# Side-chain swaps in a nanobody against a beta-galactosidase domain

The starting design was a nanobody modelled with its CDR loops and part of its framework against a mostly beta-stranded surface of the C-terminal domain of a Streptomyces beta-galactosidase. The structures and binding effects described here, however plausible, were computed and never measured.

Target: MTGPYAGHRDVETAHRVTPDGTTLLFLLNHGARAAHLTAHAPAADLLTGKRVERGDALPLGPRSVAVLRLQ

Starting nanobody: QVQLQESGGGLVEAGGSLRLSCLGSGLASRFDYVGWFRQAPGKEREFVASIRLSDGSTNYADSVKGRFTISRDNAKNTVYLQMSSLKPEDTAVYYCAGISPRRGLVWGQGTQVTVSS

Co-folded model of the target and the binder:
């Protein structure tokens, strides 16, 4: 509902805390169009193995998922 | 509580093929996506492929595009990873994961794939 990603109708967001205390941010684009997100905080992108910095473009293709490890 | 179970791993020569299976009761009712991940010794677990269970749409890591195909059979509660043109660098333990915002990532136990040169 609120938060840095709330303006994207087809993008579902969720946070989960792992047992070691880190937070995973899930971004799921259920839509047929790309979502043009901007990273809100530094994170490790678990699906690519690359680091994402605050302010980086975070394109999320149609029907695609991103899983970010926040710290 | 239903677990995810991988199968189909083994030893194969480079250039060969394998099909992995991920079985879990109620996959499509419990998860939005199923993904395959792999972990080689001394490396972090990496994404391989995912499939959206509702419509079958897919996503692949660049390193496997054109060689691997993820598919589903919802009636059998199974997601498959067809691996072709295998390379020694594909050697890893392969894990399936159920993906949903409410459940996060739910992992299977893993199946070993070894590609000899």
């Amino acid at each position: 509902m609120t938060g840095p990603y709330a303006g994207h109708r087809d993008v579902e967001t969720a946070h989960r805390v792992t047992p070691d205390g880190t937070t995973l941010l899930f971004l799921l684009n259920h839509g047929a169009r790309a979502a043009h997100l901007t990273a809100h905080a530094p994170a490790a992108d678990l699906l690519t193995g690359k680091r994402v910095e605050r302010g980086d473009a975070l394109p999320l293709g149609p029907r695609s998922v991103a899983v970010l490890r926040l710290q | 509580q239903v677990q995810l179970q991988e199968s189909g791993g083994g030893l194969v020569e480079a250039g060969g093929s394998l099909r992995l299976s991920c079985l879990g009761s109620g996959l499509a009712s419990r998860f939005d996506y199923v993904g395959w991940f792999r972990q080689a010794p001394g490396k972090e677990r990496e994404f391989v492929a995912s499939i959206r269970l509702s419509d079958g749409s897919t996503n692949y890591a660049d390193s496997v595009k054109g060689r691997f195909t993820i598919s589903r059979d919802n009636a059998k509660n199974t997601v498959y990873l067809q691996m072709s043109s295998l390379k020694p660098e594909d050697t890893a333990v392969y894990y399936c994961a159920g993906i949903s915002p409410r459940r996060g990532l739910v992992w299977g136990q893993g199946t070993q794939v070894t590609v000899s040169s």

Numbering runs sequentially along each chain, without an antibody scheme. The binder's Tyr33 (CDR1) and Pro101 (CDR3) rested on target Leu28, Ile99 (CDR3) on target Phe26, and framework Phe37 and Phe47 on target Leu47. Binder Arg52 (CDR2) hydrogen-bonded to target His30, close to the like charge of target Arg63, while binder Arg102 made a backbone hydrogen bond to target Arg16.

Every swap was made in the binder, starting from the incumbent, the best design up to that point.

## The edge near target Arg16

Ser57Thr+Arg103Phe+Gly104Lys was predicted to be unfavorable for binding. Originally, Ser57 in CDR2 grazed target Arg63, Arg103 and Gly104 in CDR3 grazed target Arg16, and Gly104 also brushed target Phe26. The candidate had no reliable pose, so its contacts could not show which swap hurt.

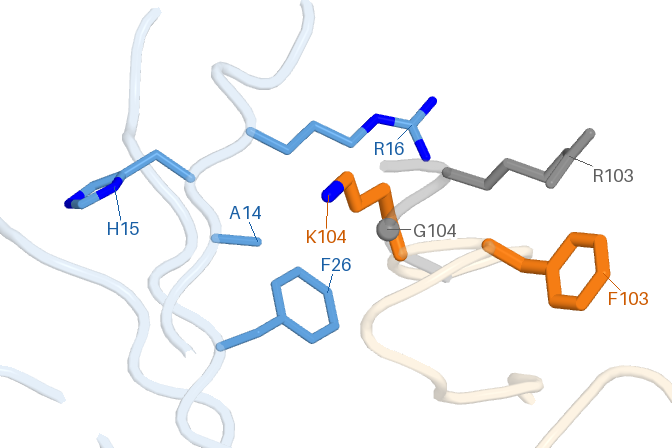
Gly104Lys and Arg103Phe near target Ala14, His15, Arg16 and Phe26, with old side chains gray, new ones orange and target residues blue. Here and below, any dashes link polar atoms that lie close in one sampled model; a bond that most other predictions lack is treated as absent in the text.

Arg102Glu left predicted binding about where it was, and was not kept. The backbone hydrogen bond to target Arg16 survived, while binder Asn59 and Ile99 picked up contacts with target Leu47 and Val67, respectively. A bond through the backbone can plausibly tolerate even a charge reversal.

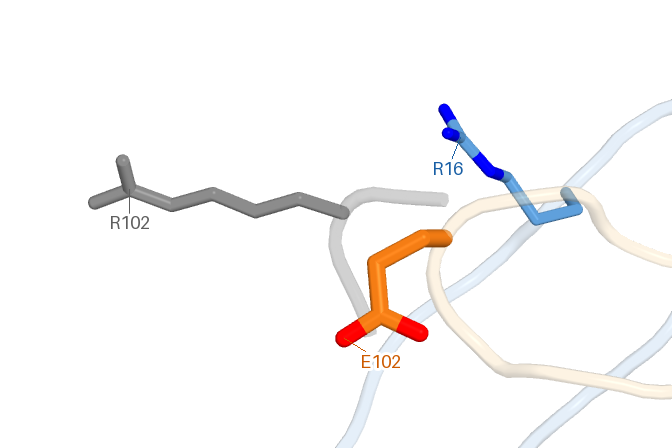
Arg102Glu beside target Arg16.

## The patch around target Leu28 and Phe26

The binder bearing Tyr33Phe was predicted to engage the target more tightly than the incumbent, and replaced it. Tyr33 had packed on target Leu28, whereas Phe33 also reached His30 and Arg63. Elsewhere, binder Ile99 gained target Val65, Pro101 gained target Ala14, and Asn59 bonded to the backbone of target Pro62, although binder Phe47 left target Leu47. Losing the hydroxyl, which is costly to bury without a partner, probably let the ring settle better.

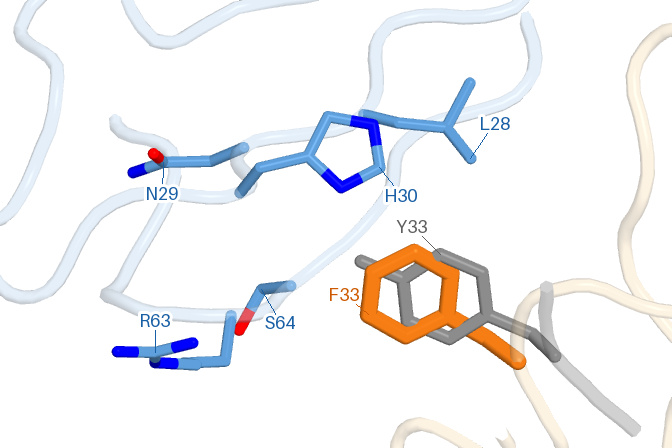
Tyr33Phe among target Leu28, Asn29, His30, Arg63 and Ser64.

Pro101Ala underperformed the incumbent in the predictions. Proline had covered target Ala14 and Leu28, but alanine packed only on Phe26. The ring likely supplied both nonpolar surface and stiffness to CDR3.

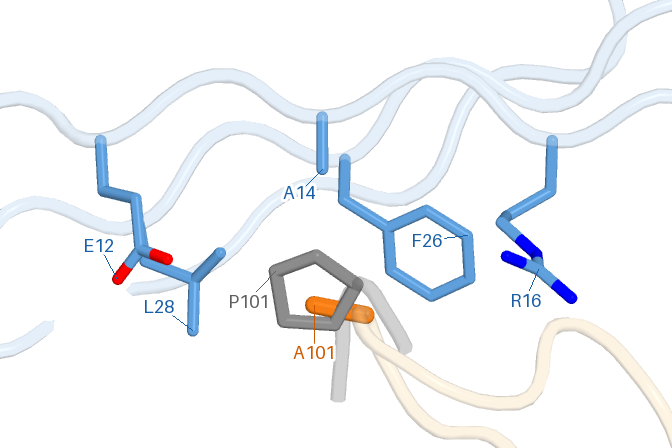
Pro101Ala near target Ala14, Arg16, Phe26 and Leu28.

Ile99Met basically left computed binding as it was, so isoleucine stayed. The pose shifted, with position 99 trading target Phe26 and Val65 for Leu46 and Leu47. Binder Phe33 also moved from target Leu28 and Arg63 to Leu47. Flexible methionine apparently found a comparable hydrophobic fit.

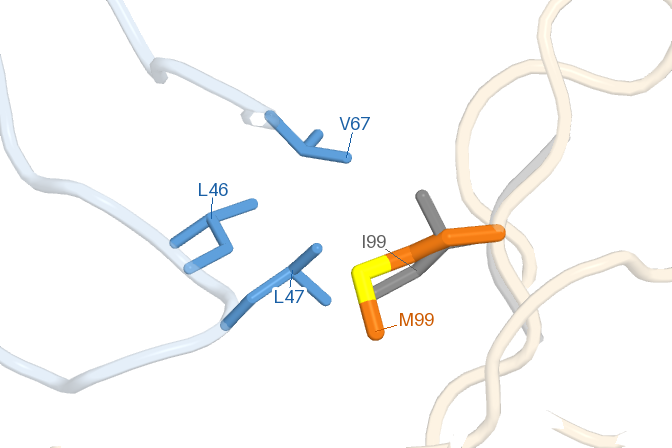
Ile99Met near target Leu46, Leu47 and Val67, with the old binder laid onto the new pose.

## The flanks and center of the paratope

With Asp32Asn+Arg52Asn+Gly104Asp, the predicted complex was much looser than with the incumbent. In CDR1, Asp32 had sat near the like charge of target Glu12. Arg52 had bonded to and packed on target His30, near Arg63, and Gly104 had skimmed target Arg16 and Phe26. Although two like-charge pairings were removed, no dependable pose emerged, and the cause remained unclear.

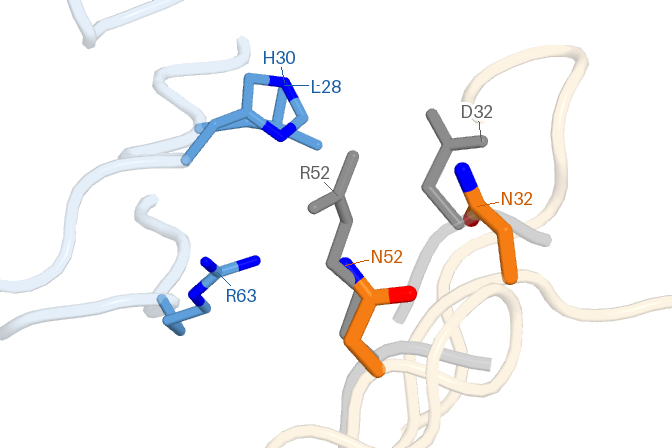
Arg52Asn and Asp32Asn near target Leu28, His30 and Arg63.

Ile99Tyr was strongly unfavorable for predicted binding. Isoleucine had fitted against target Phe26 and Val65, and with tyrosine the binder could not be placed confidently. Since methionine had been tolerated, the site probably accepted an aliphatic chain but not a bulky, rigid ring with a polar tip.

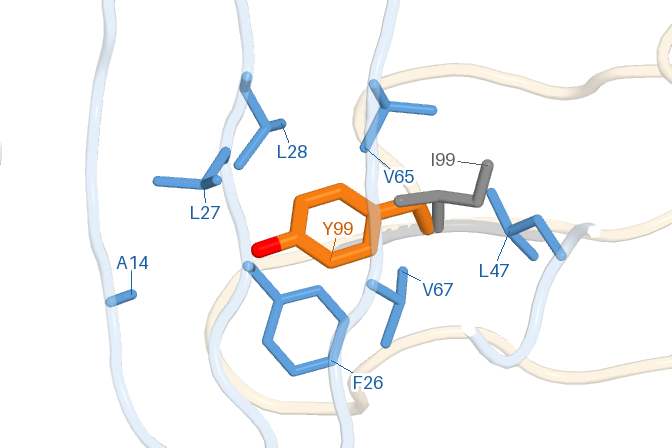
Ile99Tyr, laid onto the earlier pose, near target Phe26, Leu28, Leu47, Val65 and Val67.

Phe33Pro+Ser57Val+Arg102Tyr sharply weakened modelled binding and left no trustworthy pose. Phe33 had covered target Leu28, His30 and Arg63, Ser57 had packed on target Arg63, and Arg102 had held the backbone bond to target Arg16. Proline would remove the aromatic surface and constrain the backbone, making it a suspect, though it was not tested alone.

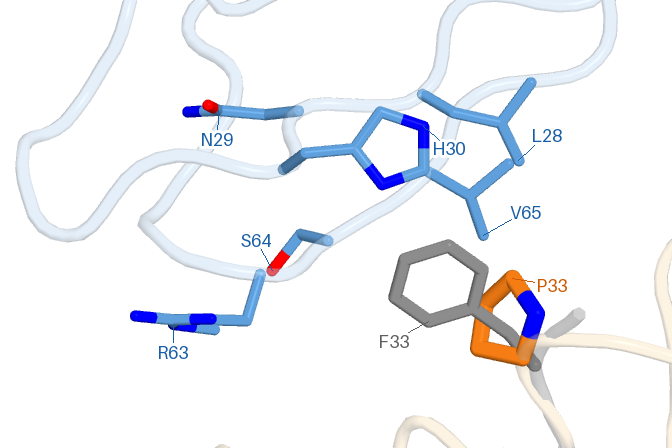
Phe33Pro, laid onto the earlier pose, near target Leu28, His30, Arg63 and Val65.

## CDR2 against target Arg63

The candidate carrying Ser50Asn was expected to hold the target more tightly, and became the incumbent. Serine had only brushed target Arg63 and Ser64, while the longer asparagine hydrogen-bonded to the Arg63 backbone. Binder Arg45, in the framework, also gained bonds to the backbone of target Leu46 and Leu47, while binder Asn59 lost its bond to target Pro62. The amide seemingly had the reach that serine lacked.

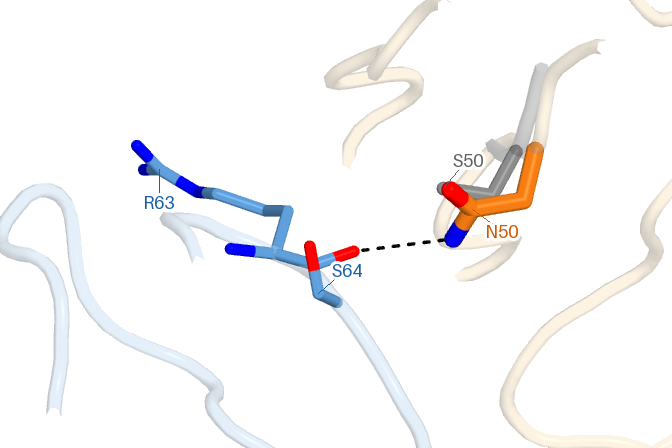
Ser50Asn beside target Arg63 and Ser64.

## CDR3 and the surface around target Leu47

Leu105Val performed like the incumbent in the predictions and was set aside. Leucine in this CDR3 position had packed on target Leu46 and Leu47, and valine kept both and added Val67. Either aliphatic side chain seemed to suit this greasy patch.

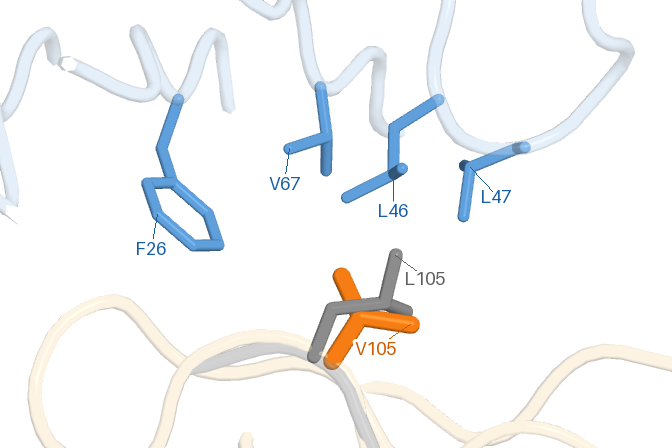
Leu105Val near target Phe26, Leu46, Leu47 and Val67.

Ser100Asn greatly reduced predicted binding. Both residues merely grazed target Phe26, so their own contacts did not explain it. Elsewhere, binder Asp32 lost target Leu28, Arg45 lost its bond to target Leu46, and Ile99 lost target Leu47. Perhaps the small serine mattered for the shape of CDR3.

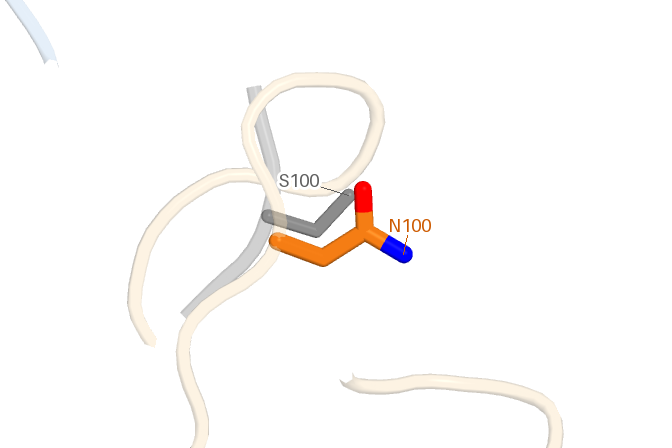
Ser100Asn, with no target residue close enough to be drawn.

## Across the CDR loops

Ala28Thr+Arg52Ile+Leu105Val gave a likely tighter complex, and all three swaps were carried forward. Binder position 28, in CDR1, made no steady contact either way. Ile52 gave up arginine's hydrogen bond to target His30 and packed on target Arg63, as binder Asn59 now did too. Val105 touched target Leu47 and Val67 instead of Leu46 and Leu47. Removing a positive charge beside Arg63 was a plausible benefit, especially as Leu105Val alone had been neutral, but Arg52Ile was never isolated.

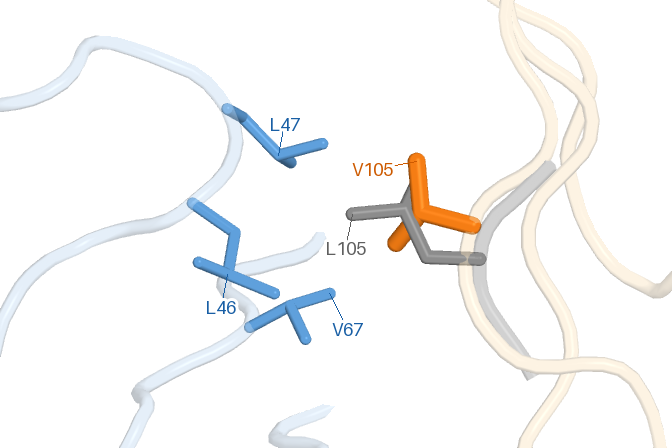
Leu105Val near target Leu46, Leu47 and Val67.

Asn50Glu+Asn59His+Ser100Phe was computed to be highly unfavorable for binding, with no credible pose. In CDR2, Asn50 had bonded to the backbone of target Arg63, and Asn59 had packed on that residue and bonded to target Ser64. Ser100 had just touched target Phe26. Glutamate lacks asparagine's hydrogen-bond donor and phenylalanine might have crowded CDR3, but the effects could not be separated.

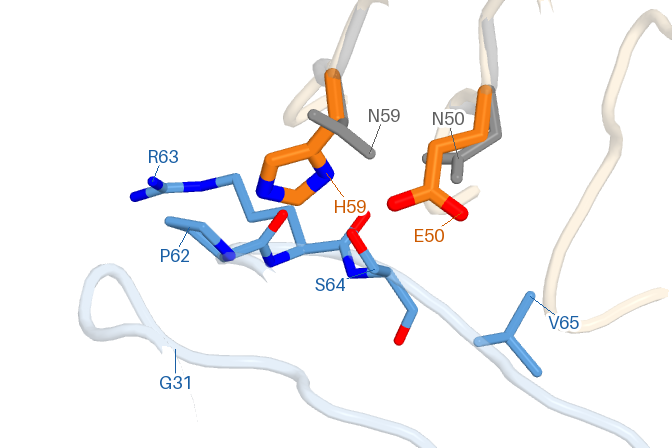
Asn59His and Asn50Glu, laid onto the earlier pose, near target Pro62, Arg63, Ser64 and Val65.

Phe33Leu+Arg102Lys+Arg103Phe weakened predicted binding drastically, and the pose became uncertain. Phe33 had spanned target Leu28, Arg63, Ser64 and Val65, while Arg102 had bonded through the backbone to target Arg16 and Arg103 had grazed it. Leucine may have been a poor substitute for the flat ring, though Arg103Phe had also appeared in an earlier losing candidate.

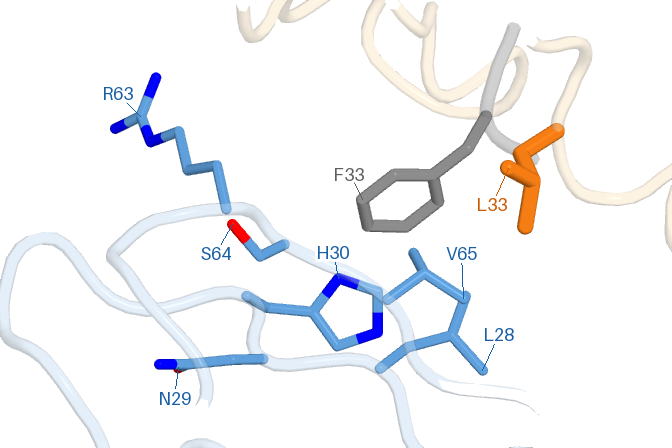
Phe33Leu among target Leu28, His30, Arg63, Ser64 and Val65.

The binder with Phe33Tyr+Ile52Arg+Val105Ile was modelled to engage less tightly than the incumbent. Tyr33 kept target Leu28, Ser64 and Val65 but lost Arg63. Arg52 regained the bond to target His30, along with the like-charge pairing with Arg63, and Ile105 added target Leu46. Binder Asn50 switched its bond from target Arg63 to Ser64, and Asn59 lost both residues. A new salt bridge from binder Asp55 to target Arg63 evidently did not compensate.

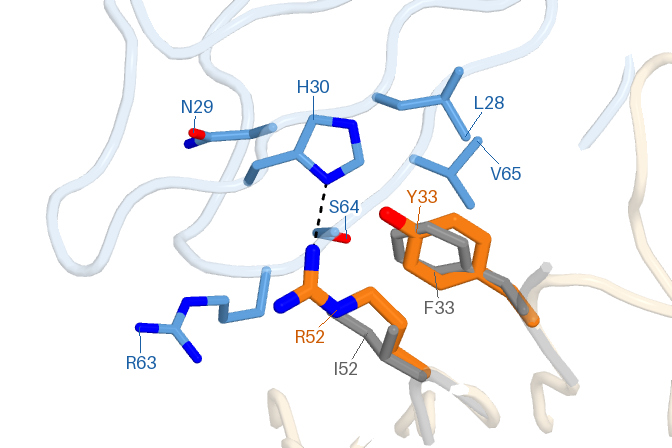
Phe33Tyr and Ile52Arg near target Leu28, His30, Arg63, Ser64 and Val65.

Phe33Tyr+Asn59Leu+Pro101Ser fell far short of the incumbent in predicted binding, and docked differently. Position 33 left its patch around target Leu28 for Phe26 and Val67. Position 59 traded target Arg63 and Ser64 for Phe26 and Leu28. Position 101 abandoned target Ala14, Arg16, Phe26 and Leu28 for Thr22 and a backbone bond to Arg69. Changing three anchors together probably undid the original fit.

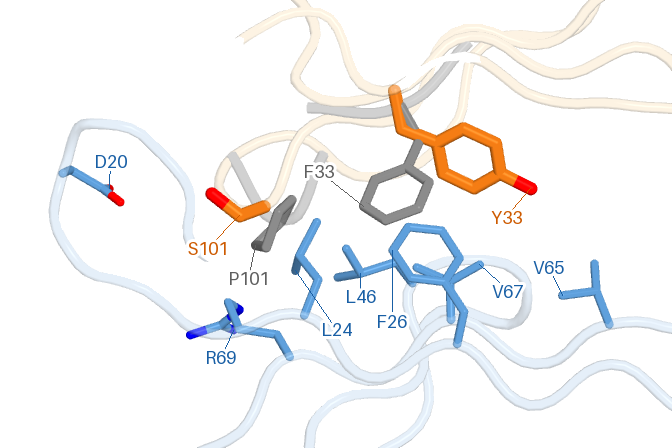
Phe33Tyr and Pro101Ser near target Phe26, Val65, Val67 and Arg69, with the old binder laid onto the new pose.

## The interface as a whole

The best design carried Ala28Thr+Tyr33Phe+Ser50Asn+Arg52Ile+Leu105Val. It was predicted to bind far better than the start, with moderate confidence in the modelled interface.

Final nanobody: QVQLQESGGGLVEAGGSLRLSCLGSGLTSRFDFVGWFRQAPGKEREFVANIILSDGSTNYADSVKGRFTISRDNAKNTVYLQMSSLKPEDTAVYYCAGISPRRGVVWGQGTQVTVSS

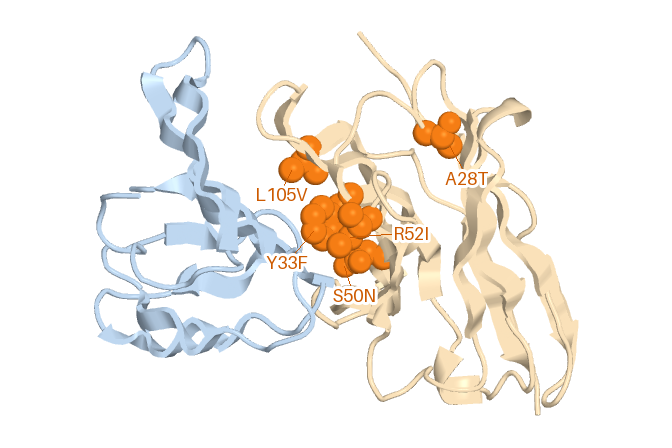
The final complex, with the target pale blue, the binder pale orange and side chains that differ from the start as orange spheres.

The predictions favored nonpolar cover for target Phe26, Leu28, Leu47, Val65 and Val67. On the binder, that meant phenylalanine at 33, proline at 101 and aliphatic side chains at 99 and 105, with framework Phe37 and Trp107 resting on target Leu47.

Around that core, they favored hydrogen bonds from binder Asn50 to the backbone of target Arg63, from Asn59 to target Ser64, and from Arg45 to the backbone of target Leu46 and Leu47. Binder Ser57 and Ile52 flanked target Arg63, though the preference for an uncharged residue at 52 rested on combined swaps. Position 102, bonded through the backbone, tolerated either charge.

The clearest things to avoid in the binder, by the same predictions, were tyrosine at 33 or 99, replacing Pro101 with alanine, and enlarging Ser100 to asparagine.